An antibody Fv against a DUF1971 protein, variant by variant

The starting design is an antibody Fv that sits on a DUF1971 domain-containing protein from Pseudovibrio japonicus, mainly through its heavy-chain loops. Every structure and binding outcome here is a computer prediction, with no laboratory measurement behind it.

Target sequence: MPLLDLKLPDGVVKYSTTKEFSEGSFPKALERDHSTKPGVWGVLCVTSGSVVFHDVKLNETREIQTGEKQVILPETLHSARASKDARFFVEFYSANQEQPKGAAEEGA

Starting design: VH: EVQLVESGGGLVKPGGSLKLSCAASGFIYDSDPMSWVRQTPEKRLEWVAMIIEAFFLEYYPDSVKGRFTISRDNAKNTLYLQMSSLRSEDTAMYYCAREVNAEDKVYWGQGTLVTVSS VL: DIQMTQSPASQSASLGESVTITCLASQTINDDLAWYQQKPGKSPQLLIYAADNLQDGVPSRFSGSGSGTKFSFKISSLQAEDFVSYYCQQYYSTVYTFGGGTKLEIK

This is the structural model for those sequences.
């Protein structure tokens, strides 16, 4: 299944957006294969340069260009490497109800 | 300049629980990986938890998975490690660490001692 | 988890000598390897990242090399302050692991 064909399912809503990253500010741990939480979709949004995205389960790679977006499936191993001039951010979506913005750790 | 100060270490019996804190002085991006690293009496270093808050991601080695939970309170600028079902092999100096990719640096606290014994 | 096998566990040497420490990874880690120095009673300090890049302020007598599964760390012209402990660490996976460490002792 091509990465271009991935879509957000009906009924998910955006609950968080990261700051804009550059190649230098993106966590190196996430440039390698890693997975996301159950029930959480991502959308990688490239605003400058490009990002090479790889999904391990699909065994698919896509270079996401300026102005393009990539859906990230929950629970899949994936990785991303940005070009030196890249600017990008990630939106997070979940199904339904309460907005689960790190609420698990209320602290104190 | 960010300083990290751990606290909450002490003596605890096997099977017990303990919550460590790491207070940060200064700004920490929620995209900076933050971690707990322990050093055993035998001087082995073990990375035992990492959180990347901006991505809602937590990682643990098999040795502590299910027993340890890393969390962060941005309002208090504090990282936590909740430890449960403690064992004697969890005895160690526990350090808080912050990775700053833009600087190719890792910042460490001074450590807090956890002793799990009798 | 990726195992890091560090050798030797200890090494004696004299001032002005050179030493080499080796780390072997249980799988390829590309160049995602760091070298740390730890002085007694202190937290670890990063010396080298990406296998061969010296951290700012680290003396040029320290060097690293290697890629894939085999890595080397070398100290040329040993100074008195260098007789402490050293660790390799991989950060290729999201579960970081350390080598067992090398204690460097003065003869």
């Amino acid at each position: 299944m091509p990465l271009l064909d991935l879509k957000l399912p009906d009924g998910v809503v955006k609950y968080s957006t990261t700051k804009e990253f550059s190649e230098g500010s993106f966590p190196k741990a996430l440039e390698r294969d890693h997975s996301t939480k159950p029930g959480v979709w991502g959308v990688l949004c490239v605003t400058s340069g490009s990002v090479v995205f790889h999904d391990v389960k699909l065994n698919e790679t896509r270079e996401i260009q300026t102005g393009e977006k990539q859906v990230i499936l929950p629970e899949t191993l994936h990785s991303a490497r940005a070009s030196k001039d890249a600017r990008f951010f990630v939106e997070f979506y979940s199904a339904n109800q309460e907005q689960p913005k790190g609420a698990a750790e209320e602290g104190a | 300049e960010v300083q990290l100060v751990e606290s909450g270490g002490g003596l605890v019996k096997p099977g017990g629980s303990l919550k460590l804190s790491c207070a940060a002085s200064g700004f920490i991006y929620d995209s900076d990986p933050m971690s707990w690293v322990r050093q055993t009496p035998e001087k082995r270093l073990e990375w035992v938890a990492m959180i990347i808050e901006a991505f809602f991601l937590e990682y643990y080695p098999d040795s502590v998975k299910g027993r340890f939970t890393i969390s962060r309170d941005n309002a208090k600028n504090t990282l936590y490690l909740q430890m449960s079902s403690l064992r004697s092999e969890d005895t160690a100096m526990y350090y808080c660490a912050r990775e700053v990719n833009a600087e190719d640096k890792v910042y460490w606290g001074q450590g807090t001692l956890v002793t799990v014994s009798s | 988890d990726i195992q890091m096998t560090q050798s030797p566990a200890s090494q004696s040497a004299s001032l002005g000598e050179s030493v080499t420490i080796t780390c072997l990874a249980s799988q390829t880690i590309n160049d995602d390897l760091a070298w740390y120095q730890q002085k007694p009673g202190k937290s670890p300090q990063l010396l080298i990242y990406a296998a061969d890049n010296l951290q700012d302020g680290v003396p040029s007598r320290f060097s690293g090399s290697g890629s894939g599964t085999k890595f080397s760390f070398k100290i040329s012209s040993l100074q008195a302050e260098d007789f402490v402990s050293y660790y390799c660490q991989q950060y290729y996976s999201t579960v970081y692991t350390f080598g067992g460490g090398t204690k460097l002792e003065i003869k």

Residues are numbered sequentially along each chain, without an antibody numbering scheme. In CDR-H2, heavy-chain Phe55 lies against target Phe21, Phe26, Pro27, Leu30, Val90 and Phe92, while heavy-chain Phe56 meets target Tyr15, Ser16 and Phe92. Heavy-chain Asp104 forms a salt bridge with target Lys28, and light-chain Asp32 with target Arg32.

Each variant is compared with the parent sequence, the best design up to that point. Mutations come in pairs, so explanations are inferences and neither partner can take sole credit or blame.

What happens with heavy-chain p.Phe56Ala + light-chain p.Tyr92Arg?

Result: The pair is predicted to destabilize the complex greatly, and its placement is too uncertain to read contacts. Alanine removes the ring that met target Tyr15 and Phe92. Arginine puts a positive charge where the CDR-L3 tyrosine rested against target Arg32, which could cause repulsion.

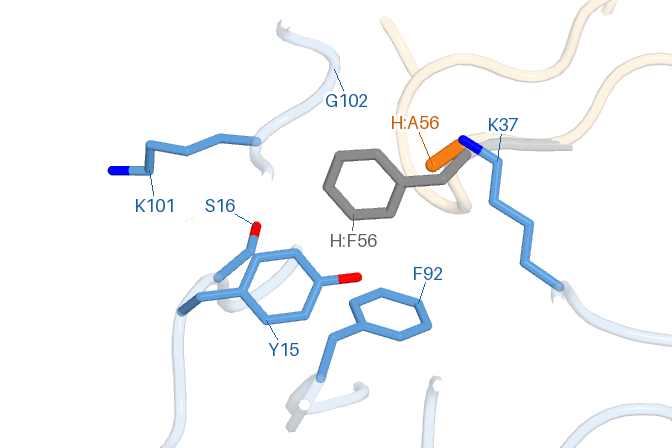
Heavy-chain p.Phe56Ala, laid onto the earlier design's pose near target Tyr15, Ser16 and Phe92, with the old side chain gray, the new one orange and target residues blue. Only one of the repeated predictions is pictured each time, with dashes for its possible hydrogen bonds; the discussion ignores those that don't recur across predictions.

How does heavy-chain p.Ser31Asp + p.Asn101Ser fare?

Result: It is predicted to destabilize the complex, again without a reliable pose. In CDR-H1, aspartate brings charge to a position beside the nonpolar target Phe21. In CDR-H3, serine may be too short to replace an asparagine that hydrogen-bonded to the target Phe26 backbone and touched target Pro27 and Lys28.

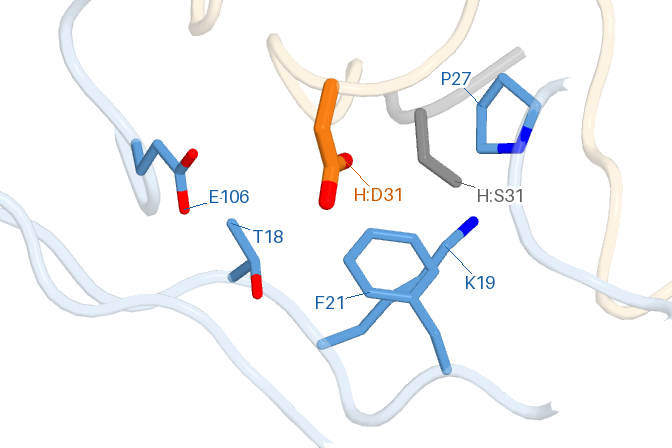
Heavy-chain p.Ser31Asp with target Lys19, Phe21 and Pro27.

What about heavy-chain p.Ile52Val + p.Ala54Gly?

Result: These CDR-H2 mutations are predicted to destabilize the complex, and the model cannot place the variant with confidence. Isoleucine lay against target Pro27 and Leu30, while alanine grazed target Thr18 and Phe92. Shortening both may leave gaps, and glycine may loosen the loop.

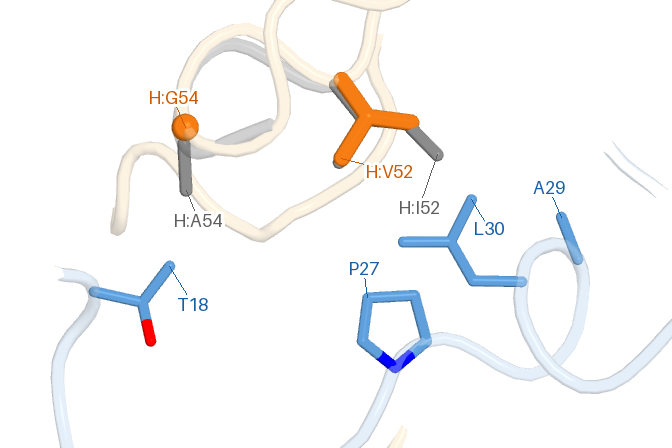
Heavy-chain p.Ile52Val + p.Ala54Gly with target Thr18, Pro27 and Leu30.

What does heavy-chain p.Leu57Val + p.Asn101Pro do?

Result: It is predicted to stabilize the complex and becomes the parent sequence. Proline gives up the hydrogen bond to target Phe26 but nestles against target Ser25, Phe26 and Pro27. Valine only brushes target Leu30, which leucine met fully, and heavy-chain Ala102 loses its backbone hydrogen bond to target Gly24. A stiffer, well-fitting CDR-H3 may outweigh these losses.

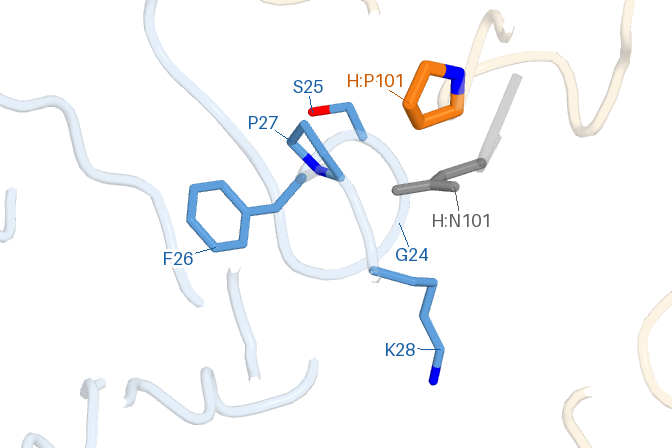
Heavy-chain p.Asn101Pro with target Ser25, Phe26 and Pro27.

What follows from heavy-chain p.Tyr29Phe + p.Pro101Asn?

Result: The variant is predicted to destabilize the complex severely. The binder moves, and phenylalanine fails to hold the tyrosine's contact with target Lys19. Asparagine recovers its hydrogen bond to target Phe26 but lacks proline's snug fit, supporting the idea that shape matters more here than that bond.

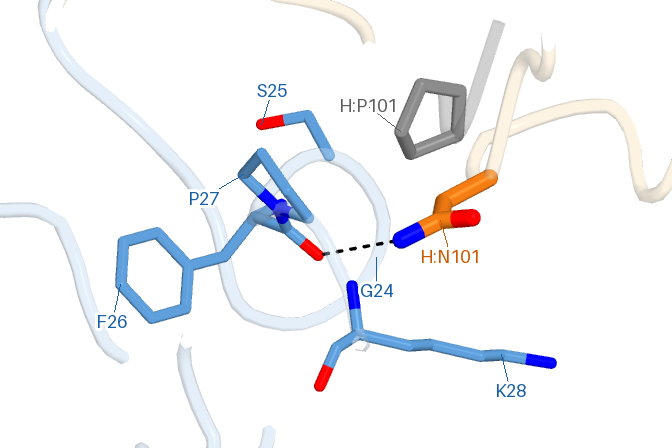
Heavy-chain p.Pro101Asn with target Ser25, Phe26 and Pro27.

How does heavy-chain p.Glu53Val + light-chain p.Thr94Met compare?

Result: Predicted stability is essentially unchanged, so the parent sequence stays. Valine reaches target Ala103 where glutamate had no lasting partner, and methionine meets target Ala29 as threonine did. Heavy-chain Phe56 and Glu58 gain polar contacts with target Lys37, yet these additions bring no clear benefit.

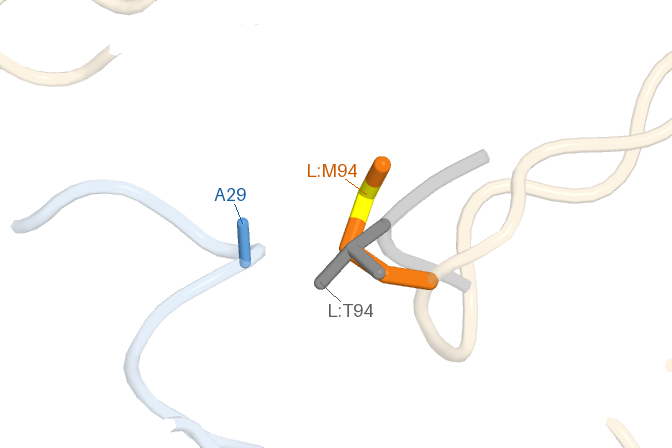
Light-chain p.Thr94Met with target Ala29.

What comes of heavy-chain p.Val57Ala + light-chain p.Tyr91His?

Result: Together they are predicted to destabilize the complex. Alanine loses valine's slight contact with target Leu30 and Ser35, and histidine loses the tyrosine's contact with target Lys28. Both smaller side chains seem to fall short of the surface.

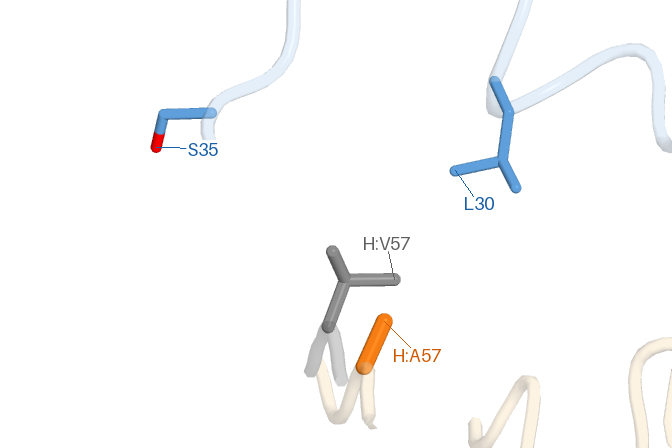
Heavy-chain p.Val57Ala with target Leu30 and Ser35.

What is the effect of heavy-chain p.Tyr29Glu + p.Tyr59Gln?

Result: This pair is predicted to stabilize the complex and is carried forward. Glutamate only skims target Lys19, though its charge suits a lysine neighbor. Glutamine lightly meets target His34 and Ser35, where tyrosine grazed target Ala29, Leu30 and His34. Such faint contacts explain little, but heavy-chain Phe56 also gains a backbone hydrogen bond with target Lys37.

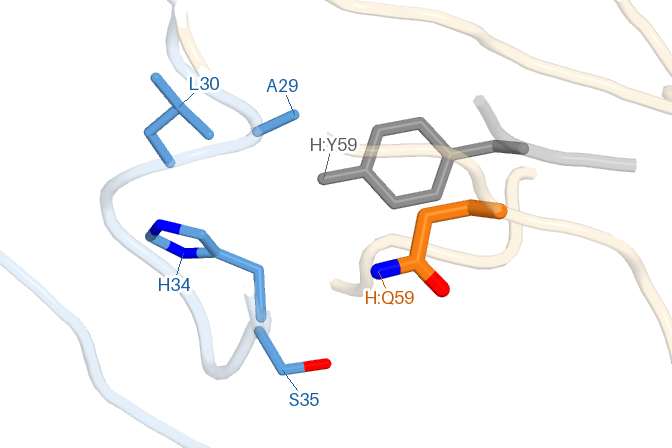
Heavy-chain p.Tyr59Gln with target Ala29, Leu30, His34 and Ser35.

What happens with heavy-chain p.Ser31Leu + light-chain p.Tyr96Phe?

Result: The mutations are predicted to destabilize the complex sharply. Leucine keeps serine's contact with target Phe21 and adds target Lys19, but heavy-chain Pro33 and Ala102 lose target Pro27 and Ser25, respectively. Its bulk may push neighboring contacts apart. In CDR-L3, phenylalanine drops the tyrosine's faint contact with target Ala29.

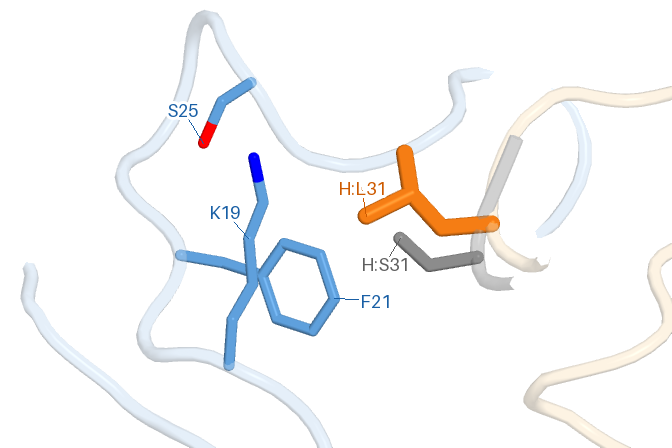
Heavy-chain p.Ser31Leu with target Lys19, Phe21 and Ser25.

And heavy-chain p.Phe56Met + light-chain p.Asp32Glu?

Result: This variant is predicted to destabilize the complex greatly. Methionine keeps most of phenylalanine's partners, losing target Pro100, but a flexible chain may fit between target Tyr15 and Phe92 less well than a flat ring. In CDR-L1, glutamate retains the salt bridge to target Arg32 but loses the one aspartate had formed with target Lys28.

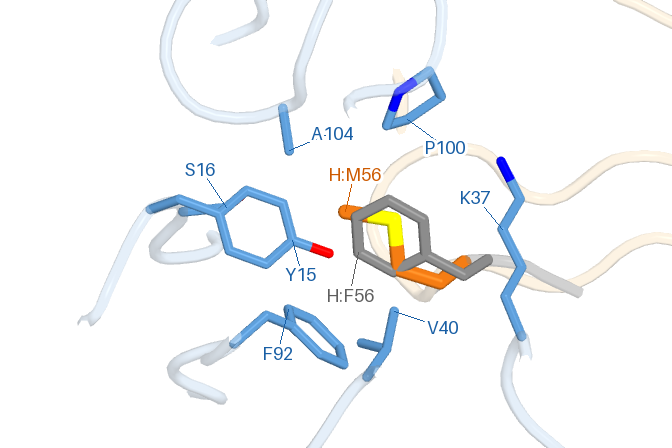
Heavy-chain p.Phe56Met with target Tyr15, Lys37, Val40, Phe92 and Pro100.

How does heavy-chain p.Phe55Ser + light-chain p.Asn30Ser fare?

Result: It is predicted to destabilize the complex by a wide margin. The binder settles differently, with heavy-chain Ser55 touching target Lys37 instead of the hydrophobic patch around target Phe21, Phe26 and Phe92. That loss probably matters more than the light-chain asparagine's glancing contact with target Arg32, which also disappears.

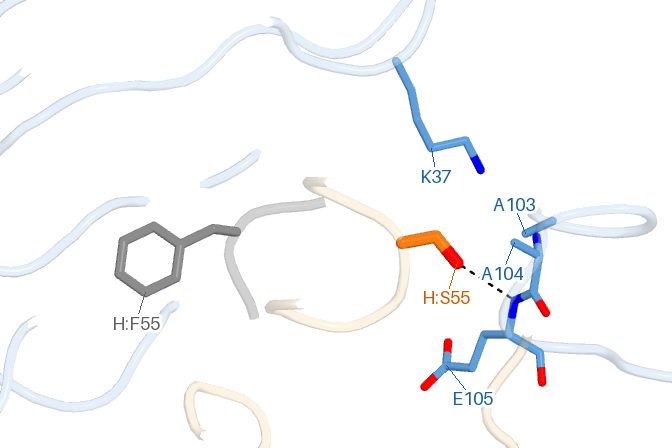
Heavy-chain p.Phe55Ser, with the old binder laid onto the new pose, near target Lys37, Ala103 and Ala104.

What does heavy-chain p.Phe56Tyr + light-chain p.Tyr96Asp do?

Result: The pair is predicted to stabilize the complex and gives a new parent sequence. Tyrosine keeps a ring against target Tyr15, Val40 and Phe92 and adds a hydrogen bond to target Ser16. Aspartate trades a faint touch on target Ala29 for a salt bridge with target Arg32, as light-chain Asp32 and Tyr92 let go of that arginine. Light-chain Tyr91 and Thr94 gain hydrogen bonds to target Arg32 and Asp33, respectively. Both mutations appear to supply well-matched polar partners.

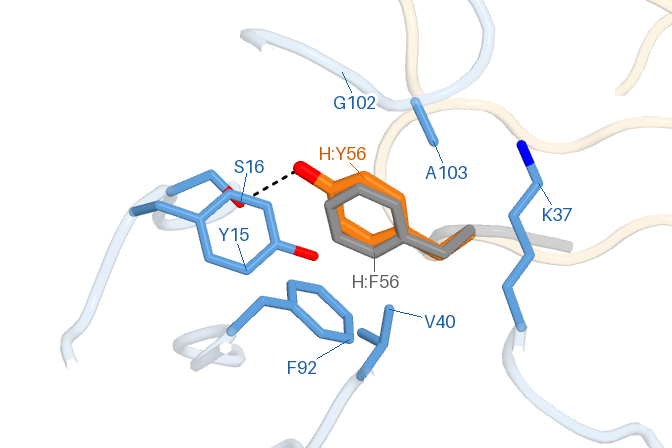
Heavy-chain p.Phe56Tyr with target Tyr15, Ser16, Lys37, Val40 and Phe92.

What about heavy-chain p.Ser31Trp + p.Met50Lys?

Result: These mutations are predicted to destabilize the complex severely. Tryptophan, like leucine earlier, reaches target Lys19 as well as Phe21 and may be too bulky. Lysine presses closer to target Ala29 than methionine did, but brings its positive charge near target Arg32.

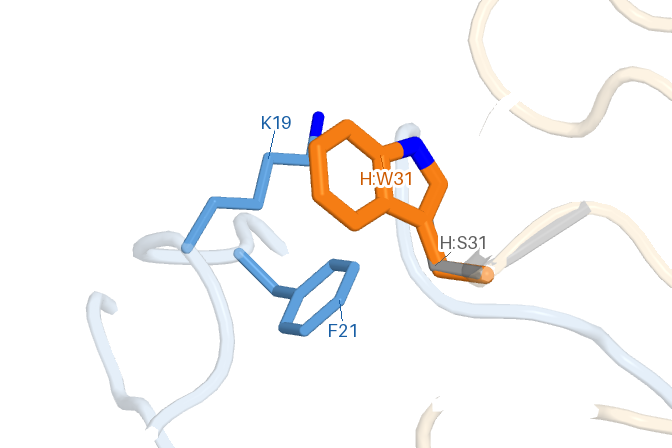
Heavy-chain p.Ser31Trp with target Lys19 and Phe21.

What follows from heavy-chain p.Phe55Gln + p.Tyr56Ile?

Result: The variant is predicted to destabilize the complex greatly. The binder rearranges: glutamine leaves target Phe21 and Phe26 for the tyrosine's former site by target Tyr15 and Val40, while isoleucine moves to target Leu30 and His34. The hydrogen bond to target Ser16 disappears. The two rings apparently held CDR-H2 in register.

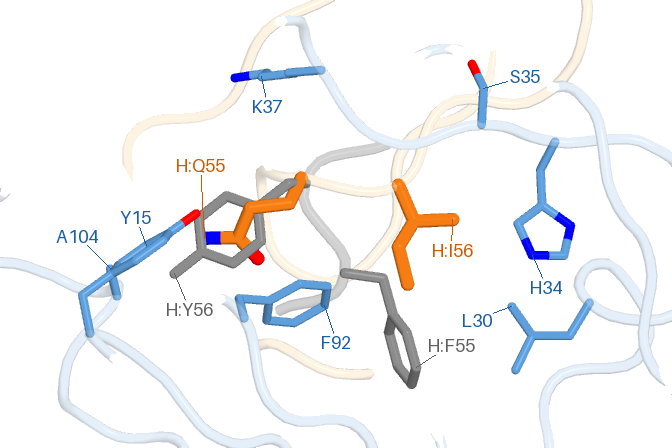
Heavy-chain p.Phe55Gln + p.Tyr56Ile with target Tyr15, Leu30, His34, Lys37 and Phe92.

How does heavy-chain p.Tyr56His + p.Val57Leu compare?

Result: It is predicted to destabilize the complex. Histidine hydrogen-bonds to target Tyr15 but loses the tyrosine's bonds to target Ser16 and Lys37 and its contact with target Val40, suggesting the smaller ring underfills the site. Leucine meets target His34 just as valine did.

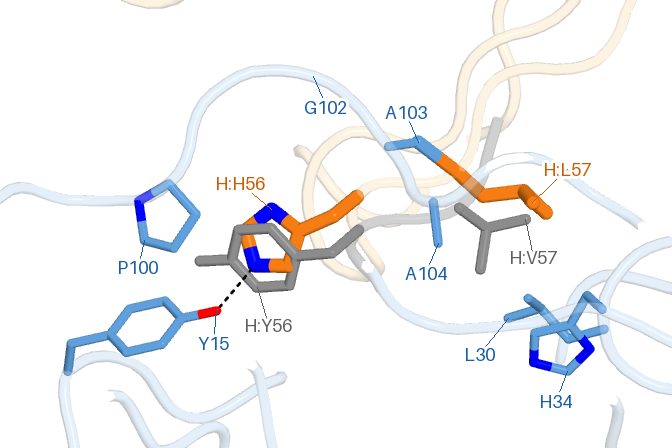
Heavy-chain p.Tyr56His + p.Val57Leu with target Tyr15, Leu30 and His34.

The best design carries heavy-chain p.Tyr29Glu + p.Phe56Tyr + p.Leu57Val + p.Tyr59Gln + p.Asn101Pro and light-chain p.Tyr96Asp. Its predicted complex is far more stable than the starting one, with a confidently modelled interface.

Final design: VH: EVQLVESGGGLVKPGGSLKLSCAASGFIEDSDPMSWVRQTPEKRLEWVAMIIEAFYVEQYPDSVKGRFTISRDNAKNTLYLQMSSLRSEDTAMYYCAREVPAEDKVYWGQGTLVTVSS VL: DIQMTQSPASQSASLGESVTITCLASQTINDDLAWYQQKPGKSPQLLIYAADNLQDGVPSRFSGSGSGTKFSFKISSLQAEDFVSYYCQQYYSTVDTFGGGTKLEIK

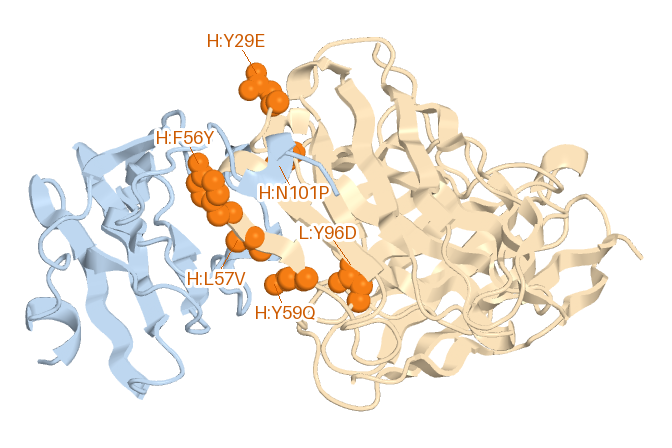
The whole final complex, with the target pale blue, the binder pale orange and side chains that differ from the start as orange spheres.

For this target, the predictions favor two large aromatic rings in CDR-H2: heavy-chain Phe55 on the hydrophobic patch around target Phe21, Phe26 and Phe92, and heavy-chain Tyr56 beside target Tyr15, bonding to target Ser16. Around them, they favor a small serine at heavy-chain 31, branched nonpolar residues at heavy-chain 52 and 57, and proline at heavy-chain 101 against target Ser25 to Pro27. Acidic side chains suit the basic residues nearby, with light-chain Asp96 meeting target Arg32 and heavy-chain Glu58 meeting target Lys37. The predictions argue against shrinking or removing either ring, adding bulk or charge at heavy-chain 31, and placing positive charge near target Arg32.